Designing a nanobody against a bacterial DNA alkylation repair protein

The site on this bacterial DNA alkylation repair protein poses a problem of mixed chemistry. Its helices and an adjoining loop set greasy side chains among charged and polar ones, so a binder has to cover hydrocarbon while leaving the neighbouring charges with water or a suitable partner.

Target sequence: MVATWYFIKNNELDTTFEIAKLLLNDKHDLMHKAVGWMLREAGKKDEKQLINFLDRYISQMPRMMLRYAIEKFPEEVRKNILQKK

Starting nanobody: QVQLQESGGGLVQAGGSLRLSCAASGGTLFISYMGWFRQAPGKEREFVAASYWHGDSTYYADSVRGRFTISRDNAKNTVYLEMNSLKPEDTAVYYCAAHQGSIKNVRATSEWDFWGQGTQVTVSS

Co-folded model of the target and the binder:
């Protein structure tokens, strides 16, 4: 977990998305929030990569992880995404 | 990948009307904008109209304002272009476009990621 946070701070987008993929199945609520924050920060750097990740993996994402990942999207977009999950 | 299918093009006399449709499939949850561009022979593809998917914002090129109306049906993932008072200079291939995420300039062709195959609109004098 600590190493995961370190990579987010160093702005490694490819590594960030690979780590998020590996952690999709983690059952801990704190990990879900952490991965969601990772995805959000990656999306600030490259929105298109975040959308591609979400489009591919949204069905596997815990709701809390998804909520954190899309926090910077417009409210109406966030409501639509969460309603359809 | 978002896939777009246009329909409704054809031949019409000047002053006439046409309605174009464009249905989106794949990746539609993340669509934020849909719109229309057109390309006349020997010219660059140009903006016609766009609609924000999650609100009431619409955008028109000056050349079509008041004559064309963009609308949408979110349940069918479909955008429409009602074209009235058609002129010979409206003759072009009309392309549906869609984008996932934010756009800084909806009028710029380079901002749009997904495109249909195009439908021909021909307005005879």
């Amino acid at each position: 977990m600590v190493a995961t946070w370190y990579f987010i701070k160093n702005n490694e987008l490819d590594t960030t998305f690979e780590i998020a993929k590996l952690l999709l199945n983690d059952k801990h609520d704190l990990m879900h929030k952490a991965v969601g924050w990772m995805l959000r920060e990656a999306g600030k750097k490259d929105e298109k990569q975040l959308i591609n990740f979400l489009d591919r993996y949204i069905s596997q994402m815990p709701r809390m992880m998804l909520r954190y990942a899309i926090e910077k999207f417009p409210e109406e977009v966030r409501k639509n995404i969460l309603q359809k999950k | 990948q978002v896939q777009l299918q246009e329909s409704g093009g054809g031949l019409v006399q000047a002053g006439g009307s046409l309605r174009l449709s464009c249905a989106a499939s794949g990746g539609t949850l993340f669509i934020s904008y849909m719109g229309w561009f057109r390309q006349a022979p020997g010219k660059e593809r140009e903006f016609v109209a766009a609609s924000y998917w999650h609100g009431d914002s619409t955008y028109y090129a000056d050349s079509v304002r008041g004559r064309f109306t963009i609308s949408r049906d979110n349940a069918k993932n479909t955008v429409y272009l009602e074209m009235n008072s058609l002129k010979p200079e409206d003759t072009a291939v009309y392309y549906c476009a869609a984008h996932q995420g934010s756009i800084k300039n909806v009028r710029a062709t380079s901002e749009w990621d997904f495109w249909g195959q195009g439908t021909q609109v021909t307005v005879s004098s």

All structures here are computed, and every verdict on binding comes from assessing those models, not from measurement. Numbering runs sequentially along each chain rather than by an antibody scheme. Mutations are always in the binder, and each mutant is compared with its parent, the best design so far.

In the starting model, the binder's L29 and F30 (CDR1) lie against the target's helices, H54 (CDR2) covers target V77 and N80, and CDR3 reaches target E47, K48 and I51.

Is binding better after G27K, L29W and H54Y, or not?

Prediction: Not better; it is worse. In the parent, G27 grazes target D55 and L29 rests on target I81 and K84. All three replacements add bulk, which may crowd the interface, but the mutant has no reliable pose in which to check this.

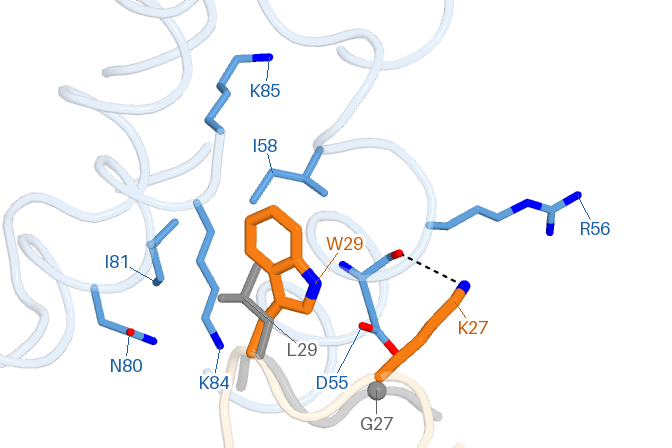
L29W and G27K near target D55, I81 and K84, with old side chains in gray, new ones in orange and target residues in blue. Only one of the repeated predictions is pictured each time, with dashes for its possible hydrogen bonds; some don't hold up in repeat predictions, and the text doesn't count them.

True or false: with L29I, Y52E and H54Y, the binder no longer binds as well as the parent.

Prediction: True, it binds far less well. Y52 in CDR2 lightly brushes target P74 and V77, and glutamate would bring a charge to that nonpolar spot, near target E76. With no dependable pose and two other mutations present, this is only a possible cause.

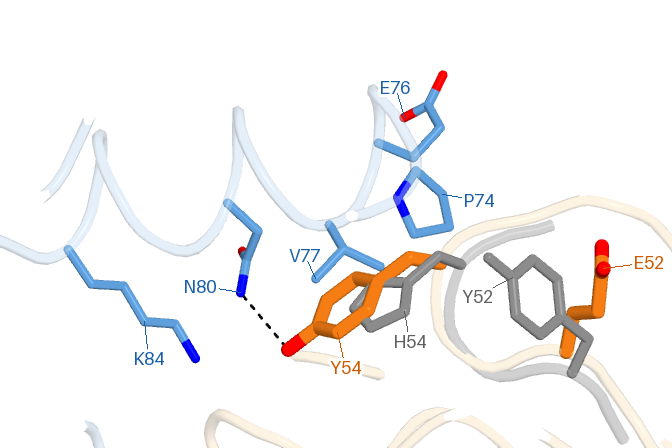
H54Y and Y52E beside target P74, E76, V77 and N80.

Is binding diminished in the G27P, L29F, S102A mutant?

Prediction: Yes, greatly diminished. The parent's S102 hydrogen-bonds to target E47 through both backbone and side chain. Alanine lacks the hydroxyl, while proline restricts CDR1 and phenylalanine enlarges position 29. The model cannot place this mutant confidently, and any of these could matter.

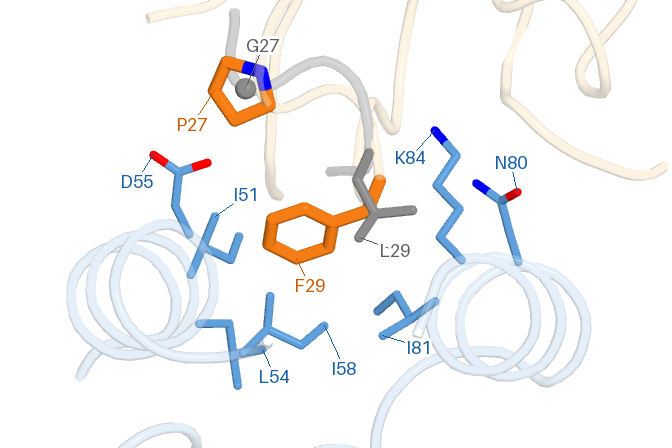
L29F and G27P near target D55, I58, I81 and K84.

Would L29I, F30Y and D113Q hurt the binder's grip?

Prediction: Yes, they would weaken it severely. F30 occupies a largely hydrophobic patch formed by target I51, L54, D55 and I81, and D113 in CDR3 makes a salt bridge with target K48. Tyrosine adds a hydroxyl that may be awkward to bury, and glutamine removes the bridging charge, though the new pose is too uncertain to confirm either cost.

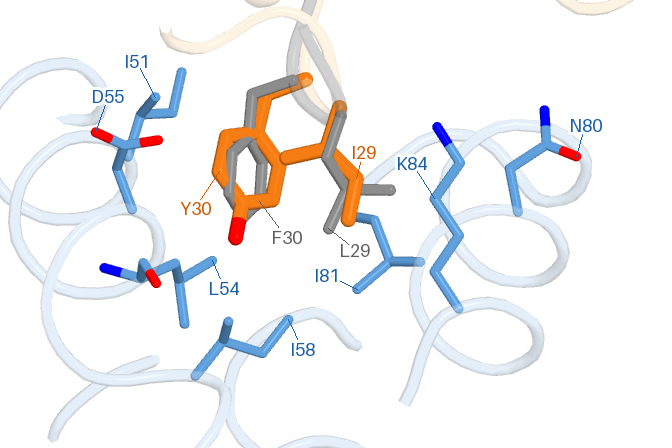
F30Y and L29I with target I51, L54, D55, I81 and K84.

Determine whether binding rises after S102Y.

Prediction: No, it falls. Serine holds its hydroxyl close to the backbone, within reach of target E47. Tyrosine carries its own much farther out and probably cannot reproduce that geometry, although no trustworthy pose emerges.

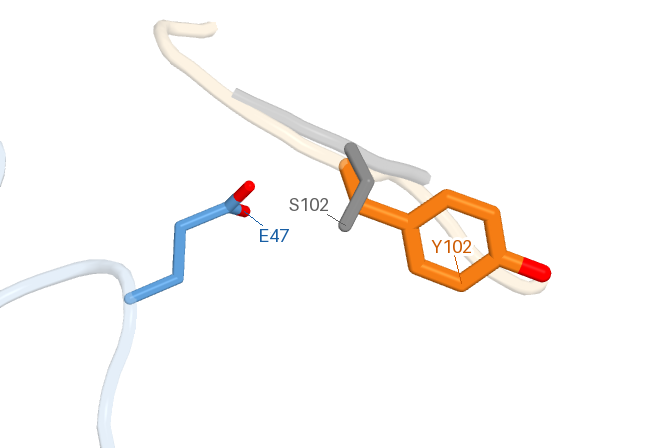
S102Y beside target E47.

What happens to affinity when F30N, H54L and D113Q are introduced?

Prediction: Affinity falls sharply, and the pose becomes uncertain. Small, polar asparagine seems a poor cover for target I51, L54 and I81. However, the charge facing target K48 also goes and the residue over target V77 changes, so the blame cannot be assigned.

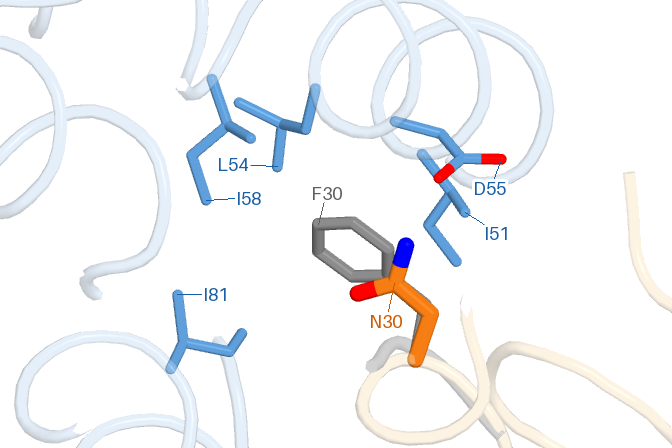
F30N laid onto the parent's pose, among target I51, L54, D55 and I81.

Is binding better after F30I, Q100W and D113E, or not?

Prediction: No, it is much worse. Isoleucine replaces the flat ring at 30 with a smaller branched group, tryptophan enlarges the CDR3 residue resting on target I51, and glutamate lengthens the partner of target K48. There is no reliable pose, and the joint result says little about each mutation alone.

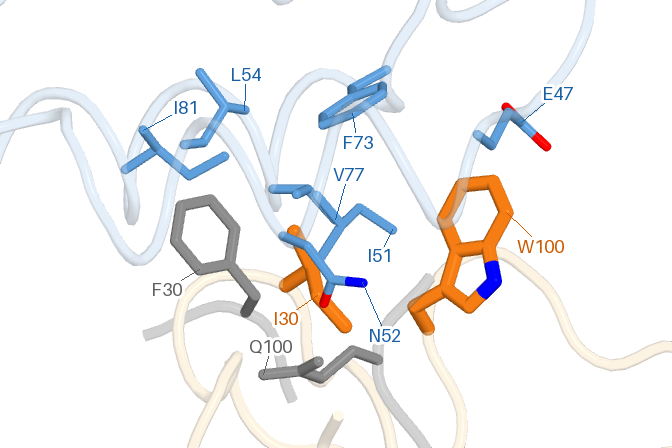
F30I and Q100W near target I51, N52, L54 and I81.

True or false: with G27E, F30H and Y52N, the binder no longer matches the parent's binding.

Prediction: True, by a wide margin. Glutamate could be repelled by target D55, histidine makes the ring at 30 more polar, and asparagine removes the ring near target P74 and V77. These remain conjectures, since the binder finds no convincing placement.

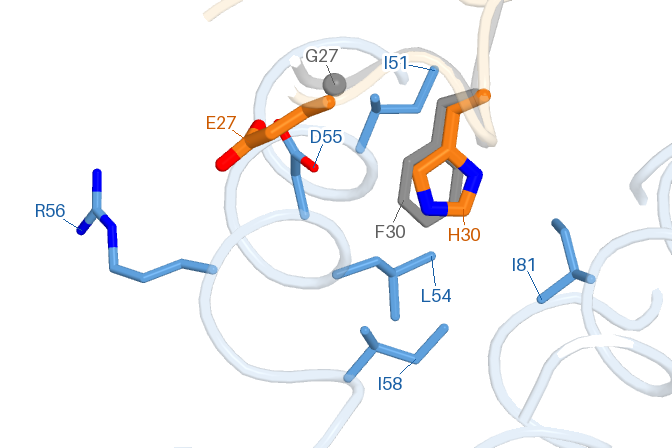
F30H and G27E laid onto the parent's pose, near target I51, L54, D55 and I81.

Is binding diminished in the H54Y, S102R, A108G mutant?

Prediction: Yes, diminished. Arginine might seem a natural partner for target E47, but it replaces serine's short hydrogen bond with a long, flexible chain. Tyrosine also adds bulk over target V77, while A108 has no stable contact to lose. An uncertain pose leaves the cause open.

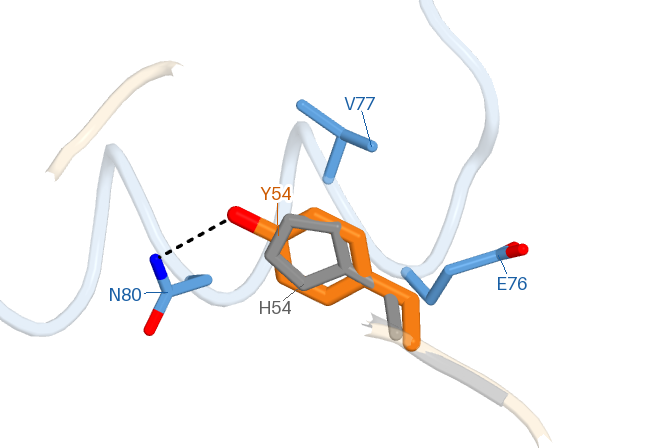
H54Y beside target E76, V77 and N80.

Would H99R, K104T and R107G hurt the binder's grip?

Prediction: Yes, they would weaken it. None of these CDR3 residues consistently touches the target in the parent, and the mutant lacks a dependable pose, so contacts do not explain the loss. A change in loop shape is one possibility.

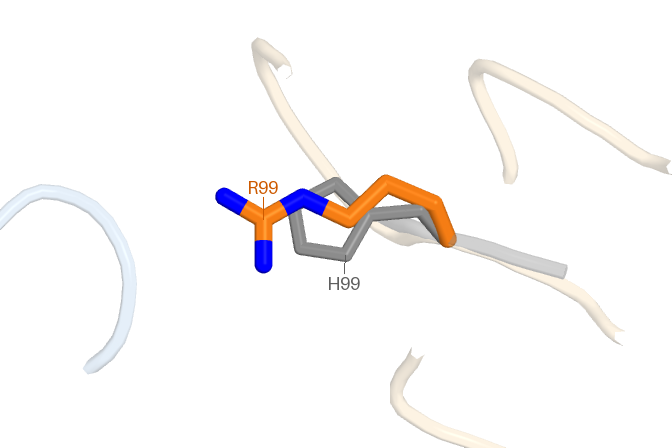
H99R, with no target residue close enough to be drawn.

Determine whether binding rises after Q100W.

Prediction: Yes, it rises. Glutamine rests only on target I51, whereas tryptophan spreads across K48, I51, N52 and D55. Its broad ring probably helps by covering both the isoleucine and the carbon portions of the polar neighbours. The same mutation fared badly alongside F30I and D113E, so that group concealed a useful change. This mutant becomes the parent.

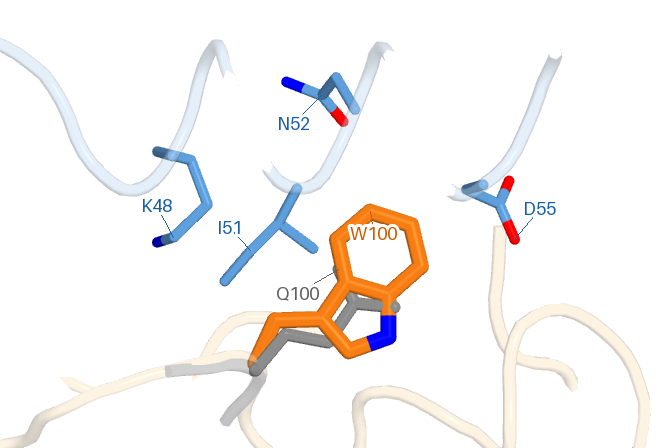
Q100W against target K48, I51, N52 and D55.

What happens to affinity when S102H is introduced?

Prediction: Affinity falls. Histidine keeps the backbone hydrogen bond to target E47 but loses the side-chain one, and the binder's W100 slips off target K48. In this setting the ring apparently fails to replace what serine supplies.

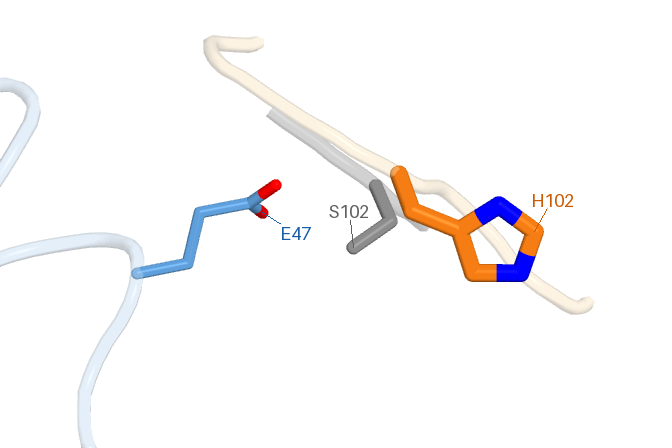
S102H beside target E47.

Is binding better after W100S, G101H and D113L, or not?

Prediction: No, it is far worse. Serine gives up the broad ring over target I51, leucine cannot form a salt bridge with target K48, and histidine adds bulk where G101 skims target E47 and I51. Each could contribute, and no credible pose separates them.

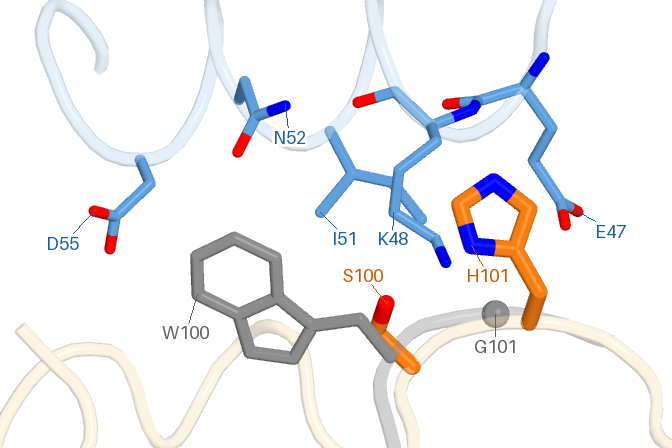
W100S and G101H laid onto the parent's pose, near target E47, K48, I51 and D55.

True or false: with S32F, H54V and H99R, the binder no longer binds as well as the parent.

Prediction: False; it binds better now. S32 in CDR1 has no steady contact, but phenylalanine reaches target F73, P74 and V77, nonpolar surface well suited to a ring. Valine retains histidine's contacts with target E76, V77 and N80, and the binder's Y52 settles against target V77. R99 sits near the like charge of target K48, which looks unfavourable. F32 is the likeliest source of the gain, though it is not tested alone. All three mutations carry forward.

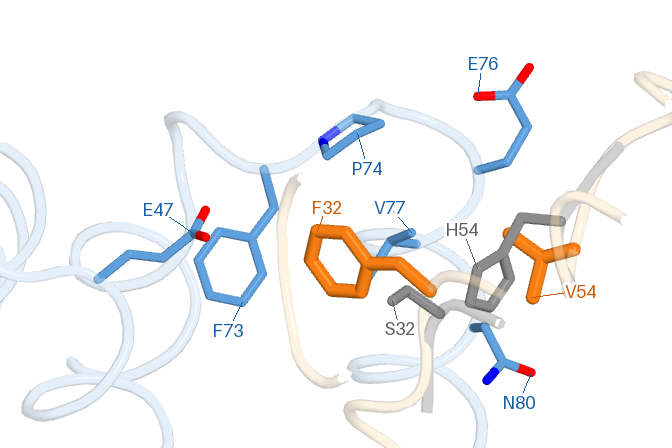
H54V and S32F with target F73, P74, E76, V77 and N80.

Is binding diminished in the F30G, F32Y, Y52S mutant?

Prediction: Yes, drastically. Glycine removes the ring covering target I51, L54 and I81, serine removes the one on target P74 and V77, and tyrosine brings a hydroxyl toward target F73. Lost hydrophobic packing is a reasonable inference, but the mutant's position is unresolved.

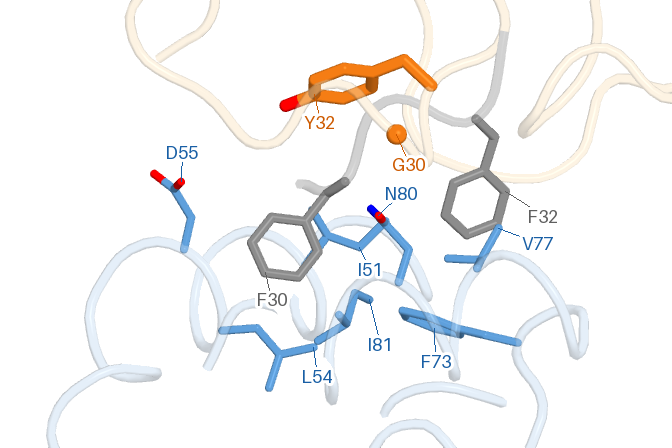
F30G and F32Y laid onto the parent's pose, near target I51, L54, F73, V77 and I81.

Would S102H hurt the grip of the current parent?

Prediction: No, binding should hold about steady. Here histidine keeps both the backbone and side-chain hydrogen bonds to target E47 and also leans on E47 and P74. Meanwhile binder Y52 loses target V77 and binder V54 loses target N80, perhaps cancelling the gain. The effect of S102H thus appears to depend on its surroundings. The parent stays, with S102.

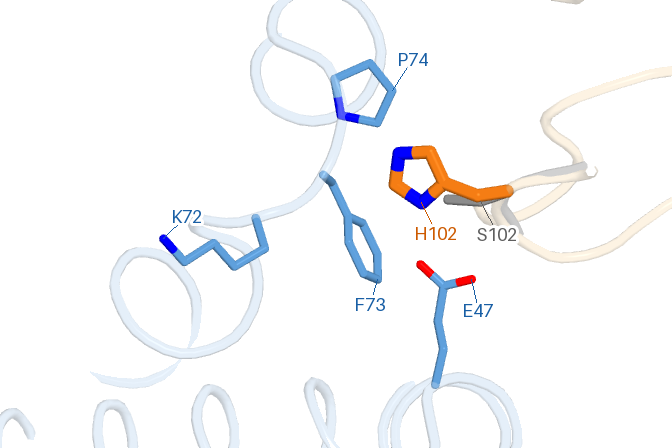
S102H with target E47, K72, F73 and P74.

Determine whether binding rises after F30W, S57G and S102H.

Prediction: Yes, it rises. Tryptophan keeps phenylalanine's contacts with target I51, L54, D55 and I81, extends to I58 and F73, and hydrogen-bonds to D55. H102 again bonds to target E47 and touches P74, while binder Y52 loses target V77. Position 57 in CDR2 makes no steady contact before or after. Since S102H alone is neutral on this parent, F30W is the probable driver, although S57G or the combination may contribute. All three are kept.

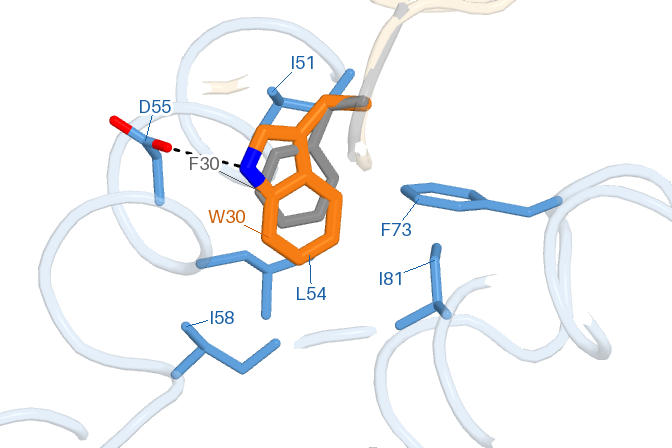
F30W among target I51, L54, D55, I58, F73 and I81.

This last mutant is the best overall, with a confidently modelled interface and far better predicted binding than the start. It carries F30W, S32F, H54V, S57G, H99R, Q100W and S102H.

Final nanobody: QVQLQESGGGLVQAGGSLRLSCAASGGTLWIFYMGWFRQAPGKEREFVAASYWVGDGTYYADSVRGRFTISRDNAKNTVYLEMNSLKPEDTAVYYCAARWGHIKNVRATSEWDFWGQGTQVTVSS

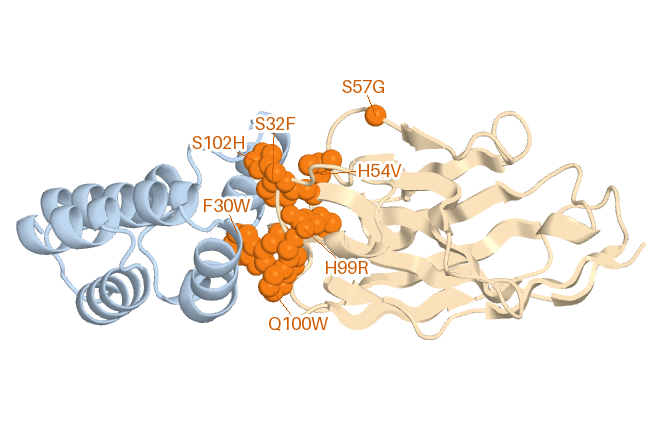
The whole final complex, with the target pale blue, the binder pale orange and side chains that differ from the start as orange spheres.

For this target, the predictions favour large aromatic side chains on the nonpolar patches, with polar partners at the edges. Binder position 30 suits tryptophan, which covers the patch around target L54 and I81 while hydrogen-bonding to D55. Position 32 suits phenylalanine against target F73, P74 and V77. Tryptophan at 100, resting on target I51 and D55 in the final model, is the only gain shown by a single mutation. Around these, the models favour leucine at 29, valine or histidine at 54, serine or (in the right surroundings) histidine at 102 for target E47, and aspartate at 113 for target K48.

They argue against tyrosine at 102 and, less firmly because the mutations come in groups, against smaller or more polar residues at 30, tyrosine at 54 and replacing L29, Y52 or D113. R99 is carried along despite its neighbouring like charge, and nothing shows that it helps.